# Editing a nanobody against a DUF4142 protein

Our target is a DUF4142 domain-containing protein from Hyphomicrobiales: MTSIALCRRNIFIGGAATAAMTALASVSASVSAWADEPPDDYCQQTLKFDLFSCDISKLAAKKAVHPVVYKFAELESEEAHAIAGVLLKTGASTPERPDTLSQTVETLKRMDPGPAFDLAYIEHQIDNHKSLLKVQKREVDDASPQGVQKTVATVLVPLIASHLDMLHTAHTDLAF

Our starting binder is a nanobody: EVQLVESGGGLVQAGGSLRLSCVASGITISGRKLAWYRQPPGNERDWVATIDDGDTFYADSVKGRFTVSRDNAKNTLYLQMNSLEPEDTATYYCWDGKDDIWGQGTLVTVSS

A model of the two together, with the target as the first chain:
């Protein structure tokens, strides 16, 4: 959106200048009408959980002391980074992180390396992967035509399910 | 081929000291994340200590008694164990986080 006006200023100074963007406004309005179905849409939801996973996995690659947790974190940070790269190249923007996820990142940053960090990381990753899986399954089940988003979601469903299996196994080892 | 070889284990009385060595070959240990683990008889392998770059971290059960260090010139990781207790009896392993390589272990037995 360039300016509108080049200008927006005017207006009439009377205020008429804002109407001068009717063609752009019409296109925007059409896009807006479609938006009442989506929201936040697959890319925004996927990036939200994926980038959170990437950031806490970078912390765990430094802080984890259980080898299984360290290896999961190392692999997850690489995979999550790649997923974000694919989605951002479609033109998606990086979403703002919700306060609750930001608080979790800060909590994990302040923890020392050790078993308590490992358990907290695994528990947050389980919750995050469950949410991320739900987003992918909803996209796969959507009646819309096949496209990049649905293709990505189709691959991510079994990938995330495999990650959840690894996370639950690690959780069992850490809890007992 | 990358190998880690532990040595320095043995039988020691409670209150005694041992120094374990882990000699690496096929890699340069400088700057790596390296760690010591131990497996008490009949139990799971537990984390003991980590050295990552210049930072060191310890399990609560060994803080103040054990010191992890490295000698880059000898390509060797050390664990100095002081004030040993019978609960420290275990097979001790070194681990290289970057390549996920384990040594074969060295047995430490602490008698009362």
């Amino acid at each position: 959106m360039t300016s509108i006006a080049l200008c927006r200023r005017n207006i009439f100074i009377g205020g008429a200048a804002t109407a001068a963007m009717t063609a752009l406004a019409s296109v925007s309005a059409s896009v807006s009408a479609w938006a009442d179905e989506p929201p936040d849409d697959y890319c925004q939801q996927t990036l939200k959980f994926d980038l959170f996973s990437c950031d806490i996995s970078k912390l765990a690659a430094k802080k984890a002391v259980h080898p299984v947790v360290y290896k999961f974190a190392e692999l997850e940070s690489e995979e999550a980074h790649a997923i974000a790269g694919v989605l951002l190249k479609t033109g998606a923007s990086t979403p703002e992180r919700p306060d609750t996820l930001s608080q979790t990142v800060e909590t994990l940053k302040r923890m020392d390396p050790g078993p308590a960090f490992d358990l907290a990381y695994i528990e947050h990753q389980i919750d995050n992967h469950k949410s991320l899986l739900k987003v992918q399954k909803r996209e796969v089940d959507d009646a819309s035509p096949q496209g990049v988003q649905k293709t990505v979601a189709t691959v991510l469903v079994p990938l995330i399910a495999s990650h959840l299996d690894m996370l639950h196994t690690a959780h069992t080892d850490l809890a007992f | 081929e990358v190998q880690l070889v532990e040595s320095g284990g043995g039988l020691v009385q409670a209150g005694g000291s041992l120094r374990l060595s882990c000699v690496a070959s096929g890699i340069t240990i400088s700057g790596r994340k390296l760690a010591w683990y131990r497996q008490p008889p009949g139990n799971e392998r537990d984390w003991v200590a980590t050295i990552d770059d210049g930072d060191t971290f310890y399990a609560d059960s060994v803080k103040g008694r054990f010191t992890v260090s490295r000698d880059n010139a000898k390509n060797t990781l050390y664990l100095q164990m002081n004030s040993l207790e019978p609960e420290d009896t275990a097979t001790y392993y070194c681990w290289d986080g970057k390549d996920d390589i384990w040594g074969q272990g060295t047995l430490v037995t602490v008698s009362s």

Nothing here is measured; structures and binding effects alike are computational predictions. Numbering is sequential along each chain, without an antibody scheme.

Let's look at the site. Target residues Ala61 through Lys71 span two helical segments and their connecting loop, with Pro113, Gly114 and Pro115 nearby. The binder's Lys33 and Tyr37 hydrogen-bond to target backbone, and its Asp52 forms a salt bridge with target Lys62. Its aromatic rings cover the target's prolines: Trp95 and Trp102 on Pro67, Phe57 on Pro113, and Trp47 on Pro115.

We compare each variant with the parent sequence, meaning the best design so far. Edited residues are always the binder's.

## Asp52Asn and Phe57Gln

Against the parent sequence, Asp52Asn with Phe57Gln computes as strongly negative for binding. No reliable binding arrangement emerges. These CDR2 edits remove the charge paired with target Lys62 and the ring against target Pro113, and either loss could matter.

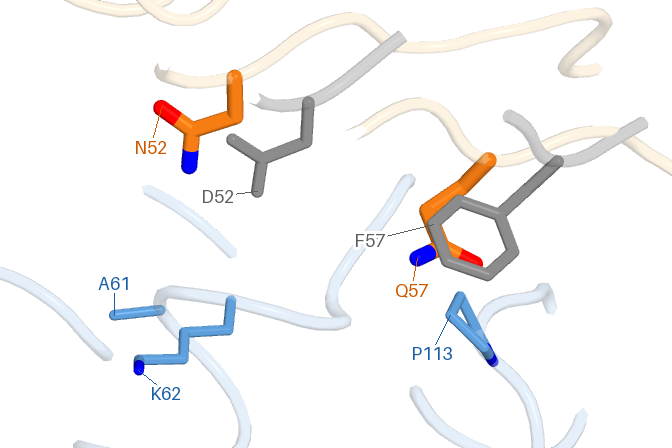
Asp52Asn and Phe57Gln near target Ala61, Lys62 and Pro113, with old side chains gray, new ones orange and target residues blue. Only one of the repeated predictions is pictured each time, with dashes for its possible hydrogen bonds; a bond that most other predictions lack is treated as absent in the text.

## Gly97Tyr

With Gly97Tyr, the predicted association improves. Glycine in this CDR3 position only grazes target Tyr70, whereas tyrosine rests against both Val65 and Tyr70, plausibly burying more nonpolar surface. Binder Trp95 loses its contact with target Tyr70, while binder Lys33 gains a hydrogen bond to target Ala61's backbone. We carry Tyr97 forward.

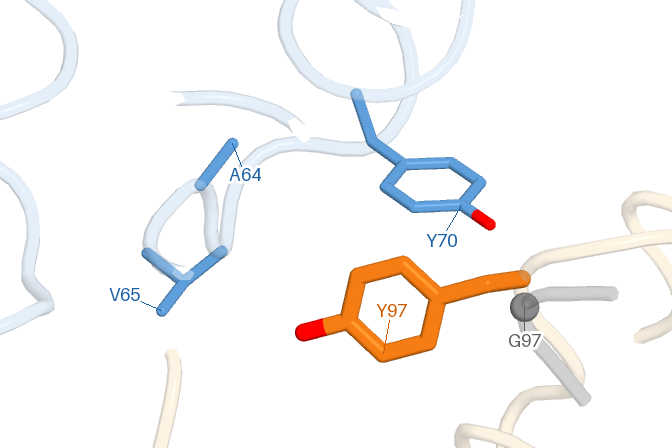
Gly97Tyr beside target Ala64, Val65 and Tyr70.

## Asp55Tyr, Phe57Leu and Asp100Asn

In the modelling, Asp55Tyr, Phe57Leu and Asp100Asn appear to compromise binding. Binder Tyr55 and Tyr97 gain hydrogen bonds to target backbone, and Leu57 still meets target Pro113. However, binder Lys33 loses its hold on target Ala61 and Tyr70, which may outweigh those gains.

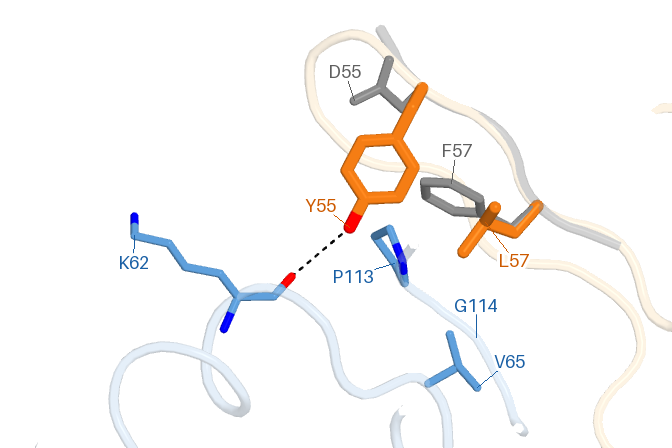
Phe57Leu and Asp55Tyr near target Lys62, Val65, Pro113 and Gly114, with the old binder laid onto the new pose.

## Phe57Leu and Trp95Leu

Compared with the parent sequence, Phe57Leu with Trp95Leu computes as positive for binding. The leucines keep the contacts with target Pro113 and Pro67. Binder Tyr97 now also reaches Pro67 and hydrogen-bonds to target Val65's backbone, and the backbone of binder Lys98 bonds to target Lys71.

Perhaps a smaller residue at 95 lets CDR3 settle closer, though we cannot separate the edits. We keep both, although binder Lys33 loses its bond to target Lys62 and binder Trp47 leaves target Gly114.

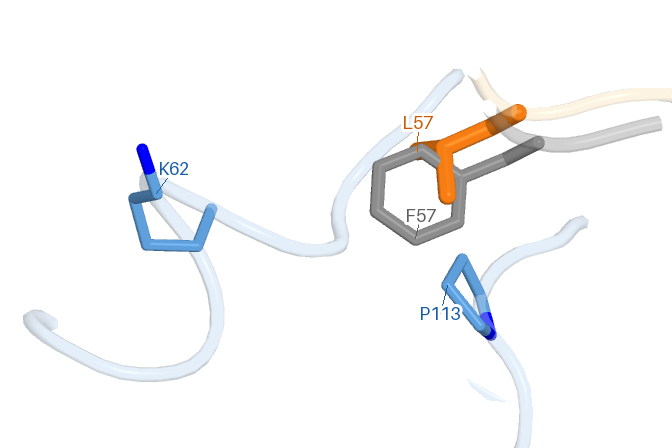
Phe57Leu beside target Lys62 and Pro113.

## Lys33Arg, Asp52Tyr and Leu95Trp

With Lys33Arg, Asp52Tyr and Leu95Trp, the predicted association deteriorates sharply. The binder cannot be placed reliably. Every replacement is bulkier, and arginine may not fit where lysine bonds to the backbone of target Ala61 and Ala64.

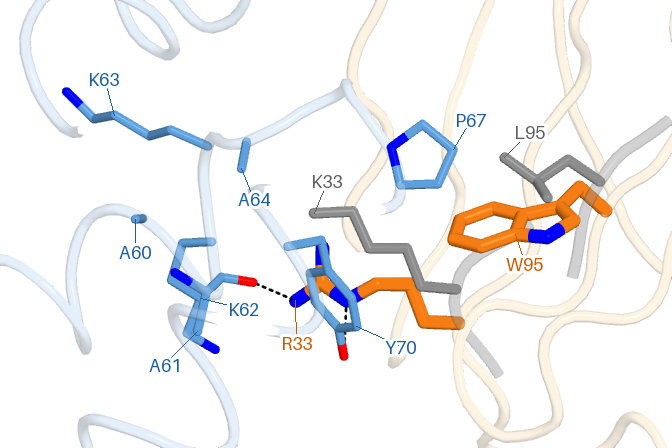
Lys33Arg and Leu95Trp near target Ala61, Ala64, Pro67 and Tyr70.

## Leu57Met, Leu95Asn and Tyr97Gly

By the calculations, Leu57Met, Leu95Asn and Tyr97Gly appear to compromise binding severely. The new geometry is uncertain, but glycine removes the ring spanning target Val65, Pro67 and Tyr70, and polar asparagine probably suits Pro67 less well than leucine does.

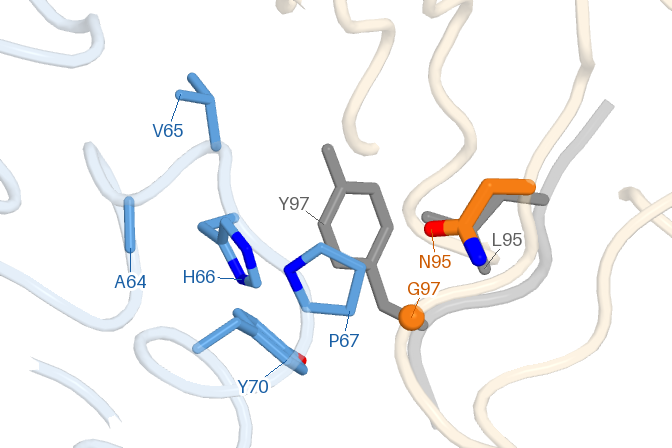
Tyr97Gly and Leu95Asn near target Val65, Pro67 and Tyr70.

## Leu57Phe, Leu95Ala and Asp100Glu

Against the parent sequence, Leu57Phe, Leu95Ala and Asp100Glu compute as flat for binding. Ala95 loses steady contact with target Pro67, but Glu100 now leans against that proline. The binder also regains its Lys33 bond to target Lys62 and its Trp47 contact with target Gly114. These shifts may cancel, and the parent sequence stays.

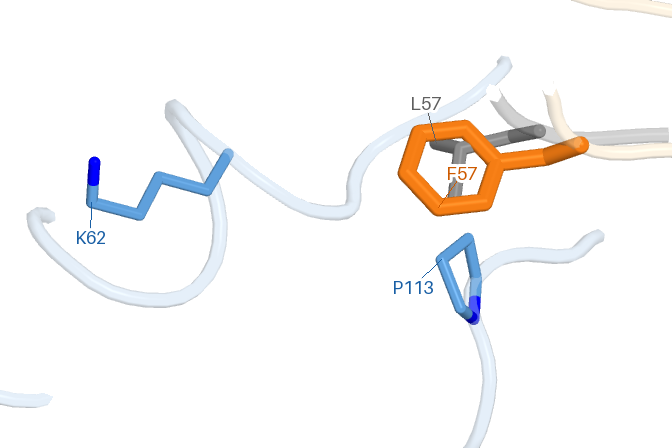
Leu57Phe beside target Lys62 and Pro113.

## Asp100Asn

With Asp100Asn alone, the modelled association seems to hold. Either side chain merely brushes target Pro67, suggesting that the charge matters little here. The edit is not carried forward.

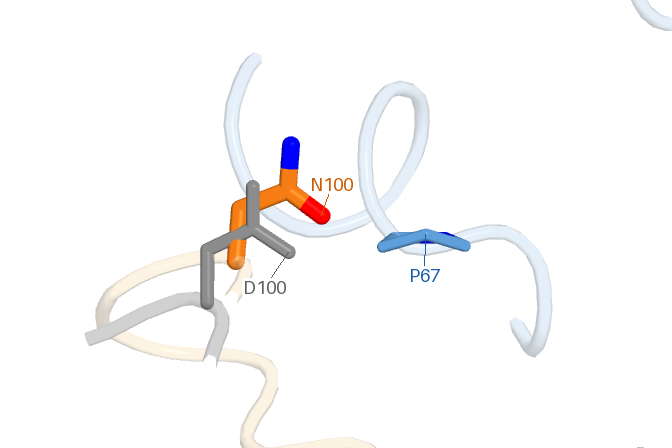
Asp100Asn beside target Pro67.

## Asp55Lys and Tyr97Val

In the predictions, Asp55Lys and Tyr97Val appear to weaken binding. Position 55 has no lasting contact before or after. Val97 still meets target Pro67 and Tyr70 but loses the packing and hydrogen bond at Val65, and binder Lys98 releases target Lys71. Added packing elsewhere apparently cannot make up for this.

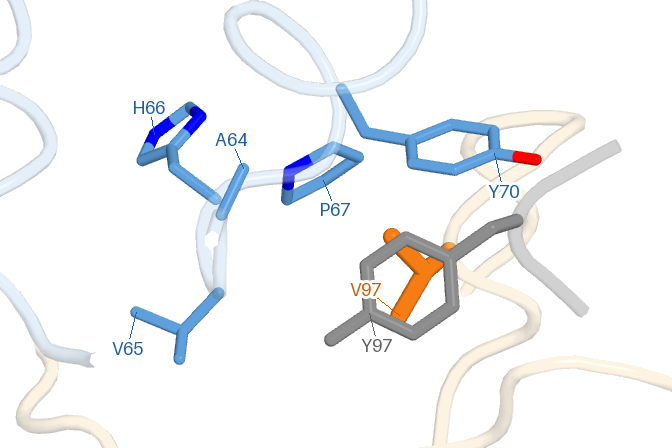
Tyr97Val beside target Val65, Pro67 and Tyr70.

## Lys33Tyr, Asp55Ala and Lys98Asp

Relative to the parent sequence, Lys33Tyr, Asp55Ala and Lys98Asp compute as strongly negative for binding. We get no trustworthy complex. One plausible cause is losing Lys33's flexible, amine-tipped side chain, which is well suited to backbone carbonyls.

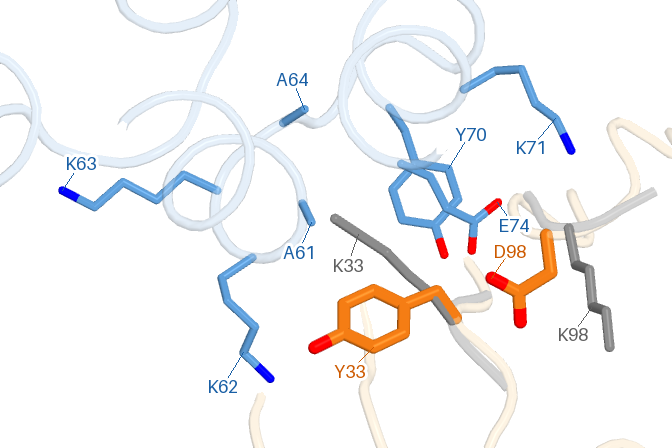
Lys33Tyr and Lys98Asp near target Ala61, Ala64, Tyr70, Lys71 and Glu74, with the variant laid onto the earlier design's pose.

## Lys33Arg, Asp52Lys and Tyr97Gly

With Lys33Arg, Asp52Lys and Tyr97Gly, the predicted association deteriorates greatly, again without a dependable arrangement. This variant alters a backbone anchor, puts positive charge near target Lys62 and removes the Tyr97 ring. Any of these could contribute.

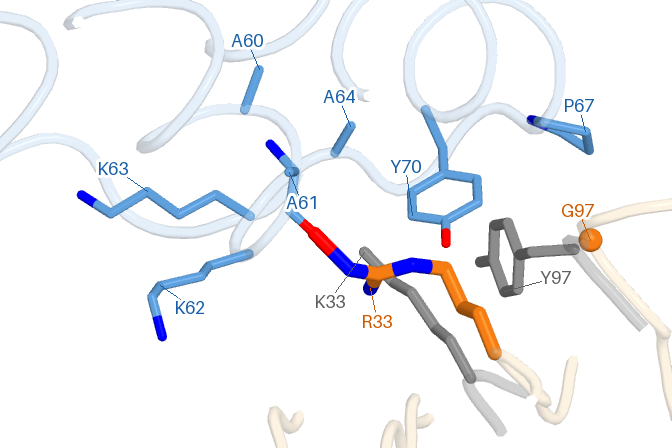
Lys33Arg and Tyr97Gly near target Ala61, Lys62, Ala64, Pro67 and Tyr70.

## Ser30Gly

As modelled, Ser30Gly appears to be neutral. Neither residue at this CDR1 position engages the target consistently. Binder Trp47 regains target Gly114 without evident benefit, and the parent sequence stands.

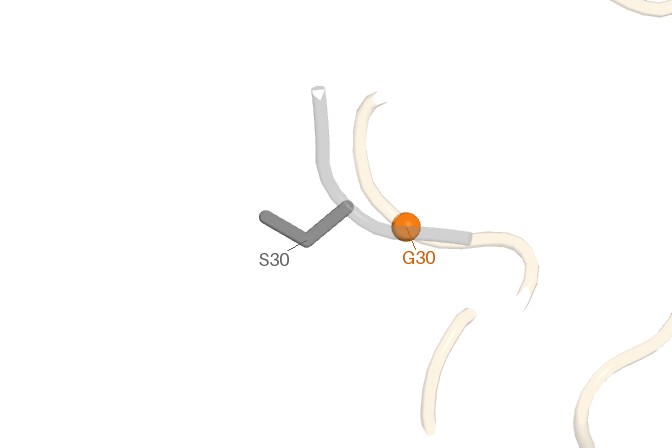
Ser30Gly, with no target residue close enough to be drawn.

## Leu95Tyr, Tyr97Phe and Lys98Met

Against the parent sequence, Leu95Tyr, Tyr97Phe and Lys98Met compute as strongly negative for binding. Tyr95 still meets target Pro67. Phe97, lacking the hydroxyl, keeps target Pro67 and Tyr70 but neither bonds to nor covers Val65, and Met98 loses target Lys71. Notice that the Lys71 bond comes from binder backbone, so its loss hints at a shifted loop.

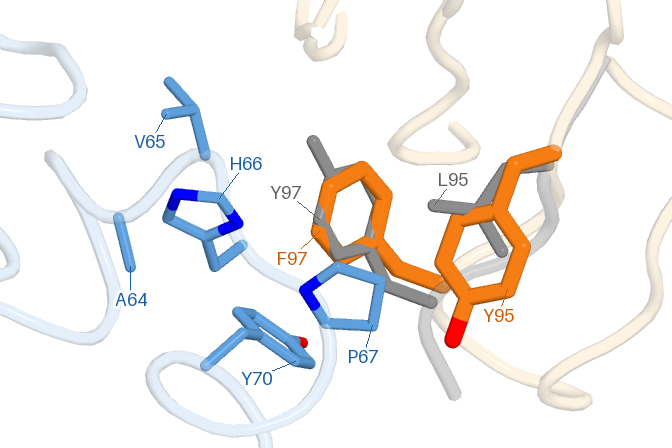
Tyr97Phe and Leu95Tyr near target Val65, Pro67 and Tyr70.

## Thr50Glu and Asp52Gly

With Thr50Glu and Asp52Gly, the computed association deteriorates sharply. Threonine skims target Val65, and glutamate adds only glancing contact with Lys62 and Ala64. Gly52 drops aspartate's faint contacts. Binder Lys33 regains its bond to target Lys62, while binder Lys98 loses target Lys71. These modest changes do not explain so large a decline.

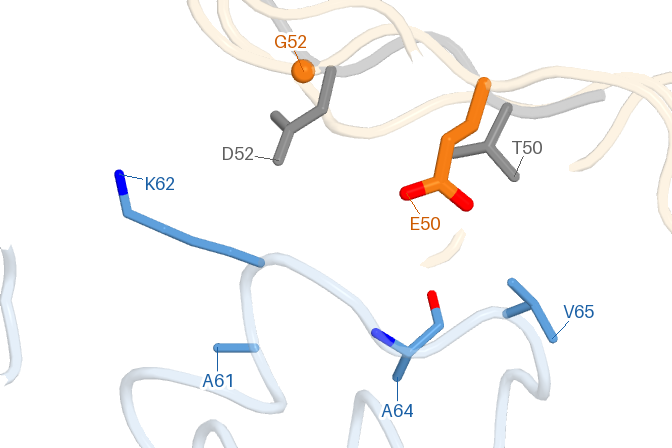
Thr50Glu and Asp52Gly near target Ala61, Lys62, Ala64 and Val65.

## Asp52Glu, Lys98Glu and Asp100Phe

By the calculations, Asp52Glu, Lys98Glu and Asp100Phe appear to compromise binding. Glu52 loses a faint contact with target Lys62, yet Glu98 keeps the backbone bond, and Phe100 spreads across target Pro67, Val68 and Lys71. The contacts offer no clear explanation.

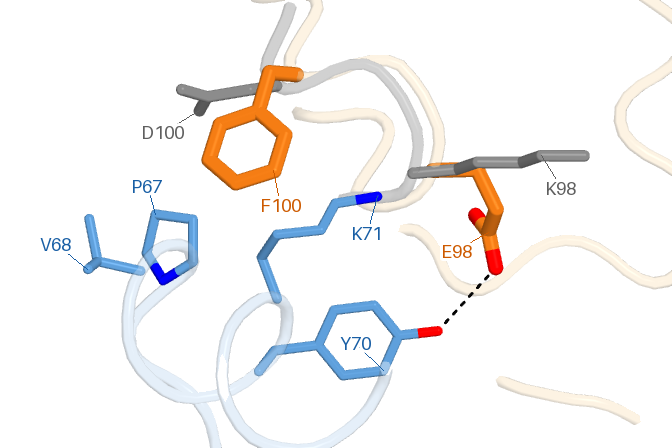
Lys98Glu and Asp100Phe near target Pro67, Val68, Tyr70 and Lys71.

## Gly31Asp, Leu57Phe and Asp100Asn

Compared with the parent sequence, Gly31Asp, Leu57Phe and Asp100Asn compute as positive for binding. Phe57 keeps target Pro113, Asn100 still brushes target Pro67, and binder Trp47 recovers target Gly114. Asp31 makes no stable contact, though it might attract the site's lysines from a distance. The Trp47 contact also returns in neutral and poorer variants, so the cause remains open. We keep all three edits.

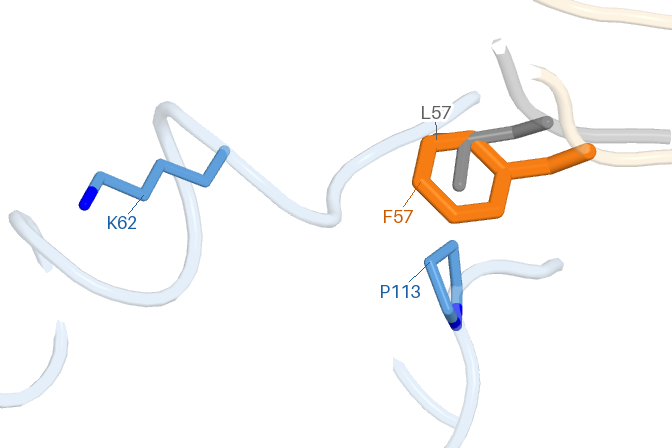
Leu57Phe near target Lys62 and Pro113.

## The design with Gly31Asp, Trp95Leu, Gly97Tyr and Asp100Asn

That last variant is the best overall: EVQLVESGGGLVQAGGSLRLSCVASGITISDRKLAWYRQPPGNERDWVATIDDGDTFYADSVKGRFTVSRDNAKNTLYLQMNSLEPEDTATYYCLDYKDNIWGQGTLVTVSS

It is predicted to bind far better than the start, with a confidently modelled interface. Position 57 is back to its original phenylalanine.

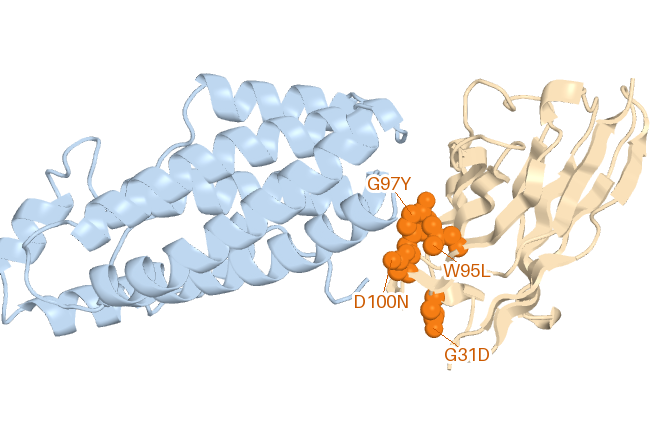
The whole final complex, with the target pale blue, the binder pale orange and side chains that differ from the start as orange spheres.

So what does this target want? The predictions favor hydrogen bonds to its exposed backbone, surrounded by nonpolar packing. The clearest case is tyrosine at binder position 97, which covers target Val65, Pro67 and Tyr70 and bonds to Val65's backbone. Binder Lys33 bonds to the backbone of target Ala61, Lys62 and Ala64, and the backbone of binder Lys98 engages target Lys71. Framework Tyr37 and Trp47 add hydrogen bonding and packing respectively, though no variant tests them.

Over the target's prolines, the predictions favor leucine at binder position 95 and accept phenylalanine or leucine at 57. They disfavor replacing binder Lys33, Asp52, Tyr97 or Lys98, with the caution that those replacements always come with other edits. Above all, they favor preserving the backbone bonds around target Ala61 to Val65 over trading them for contacts elsewhere.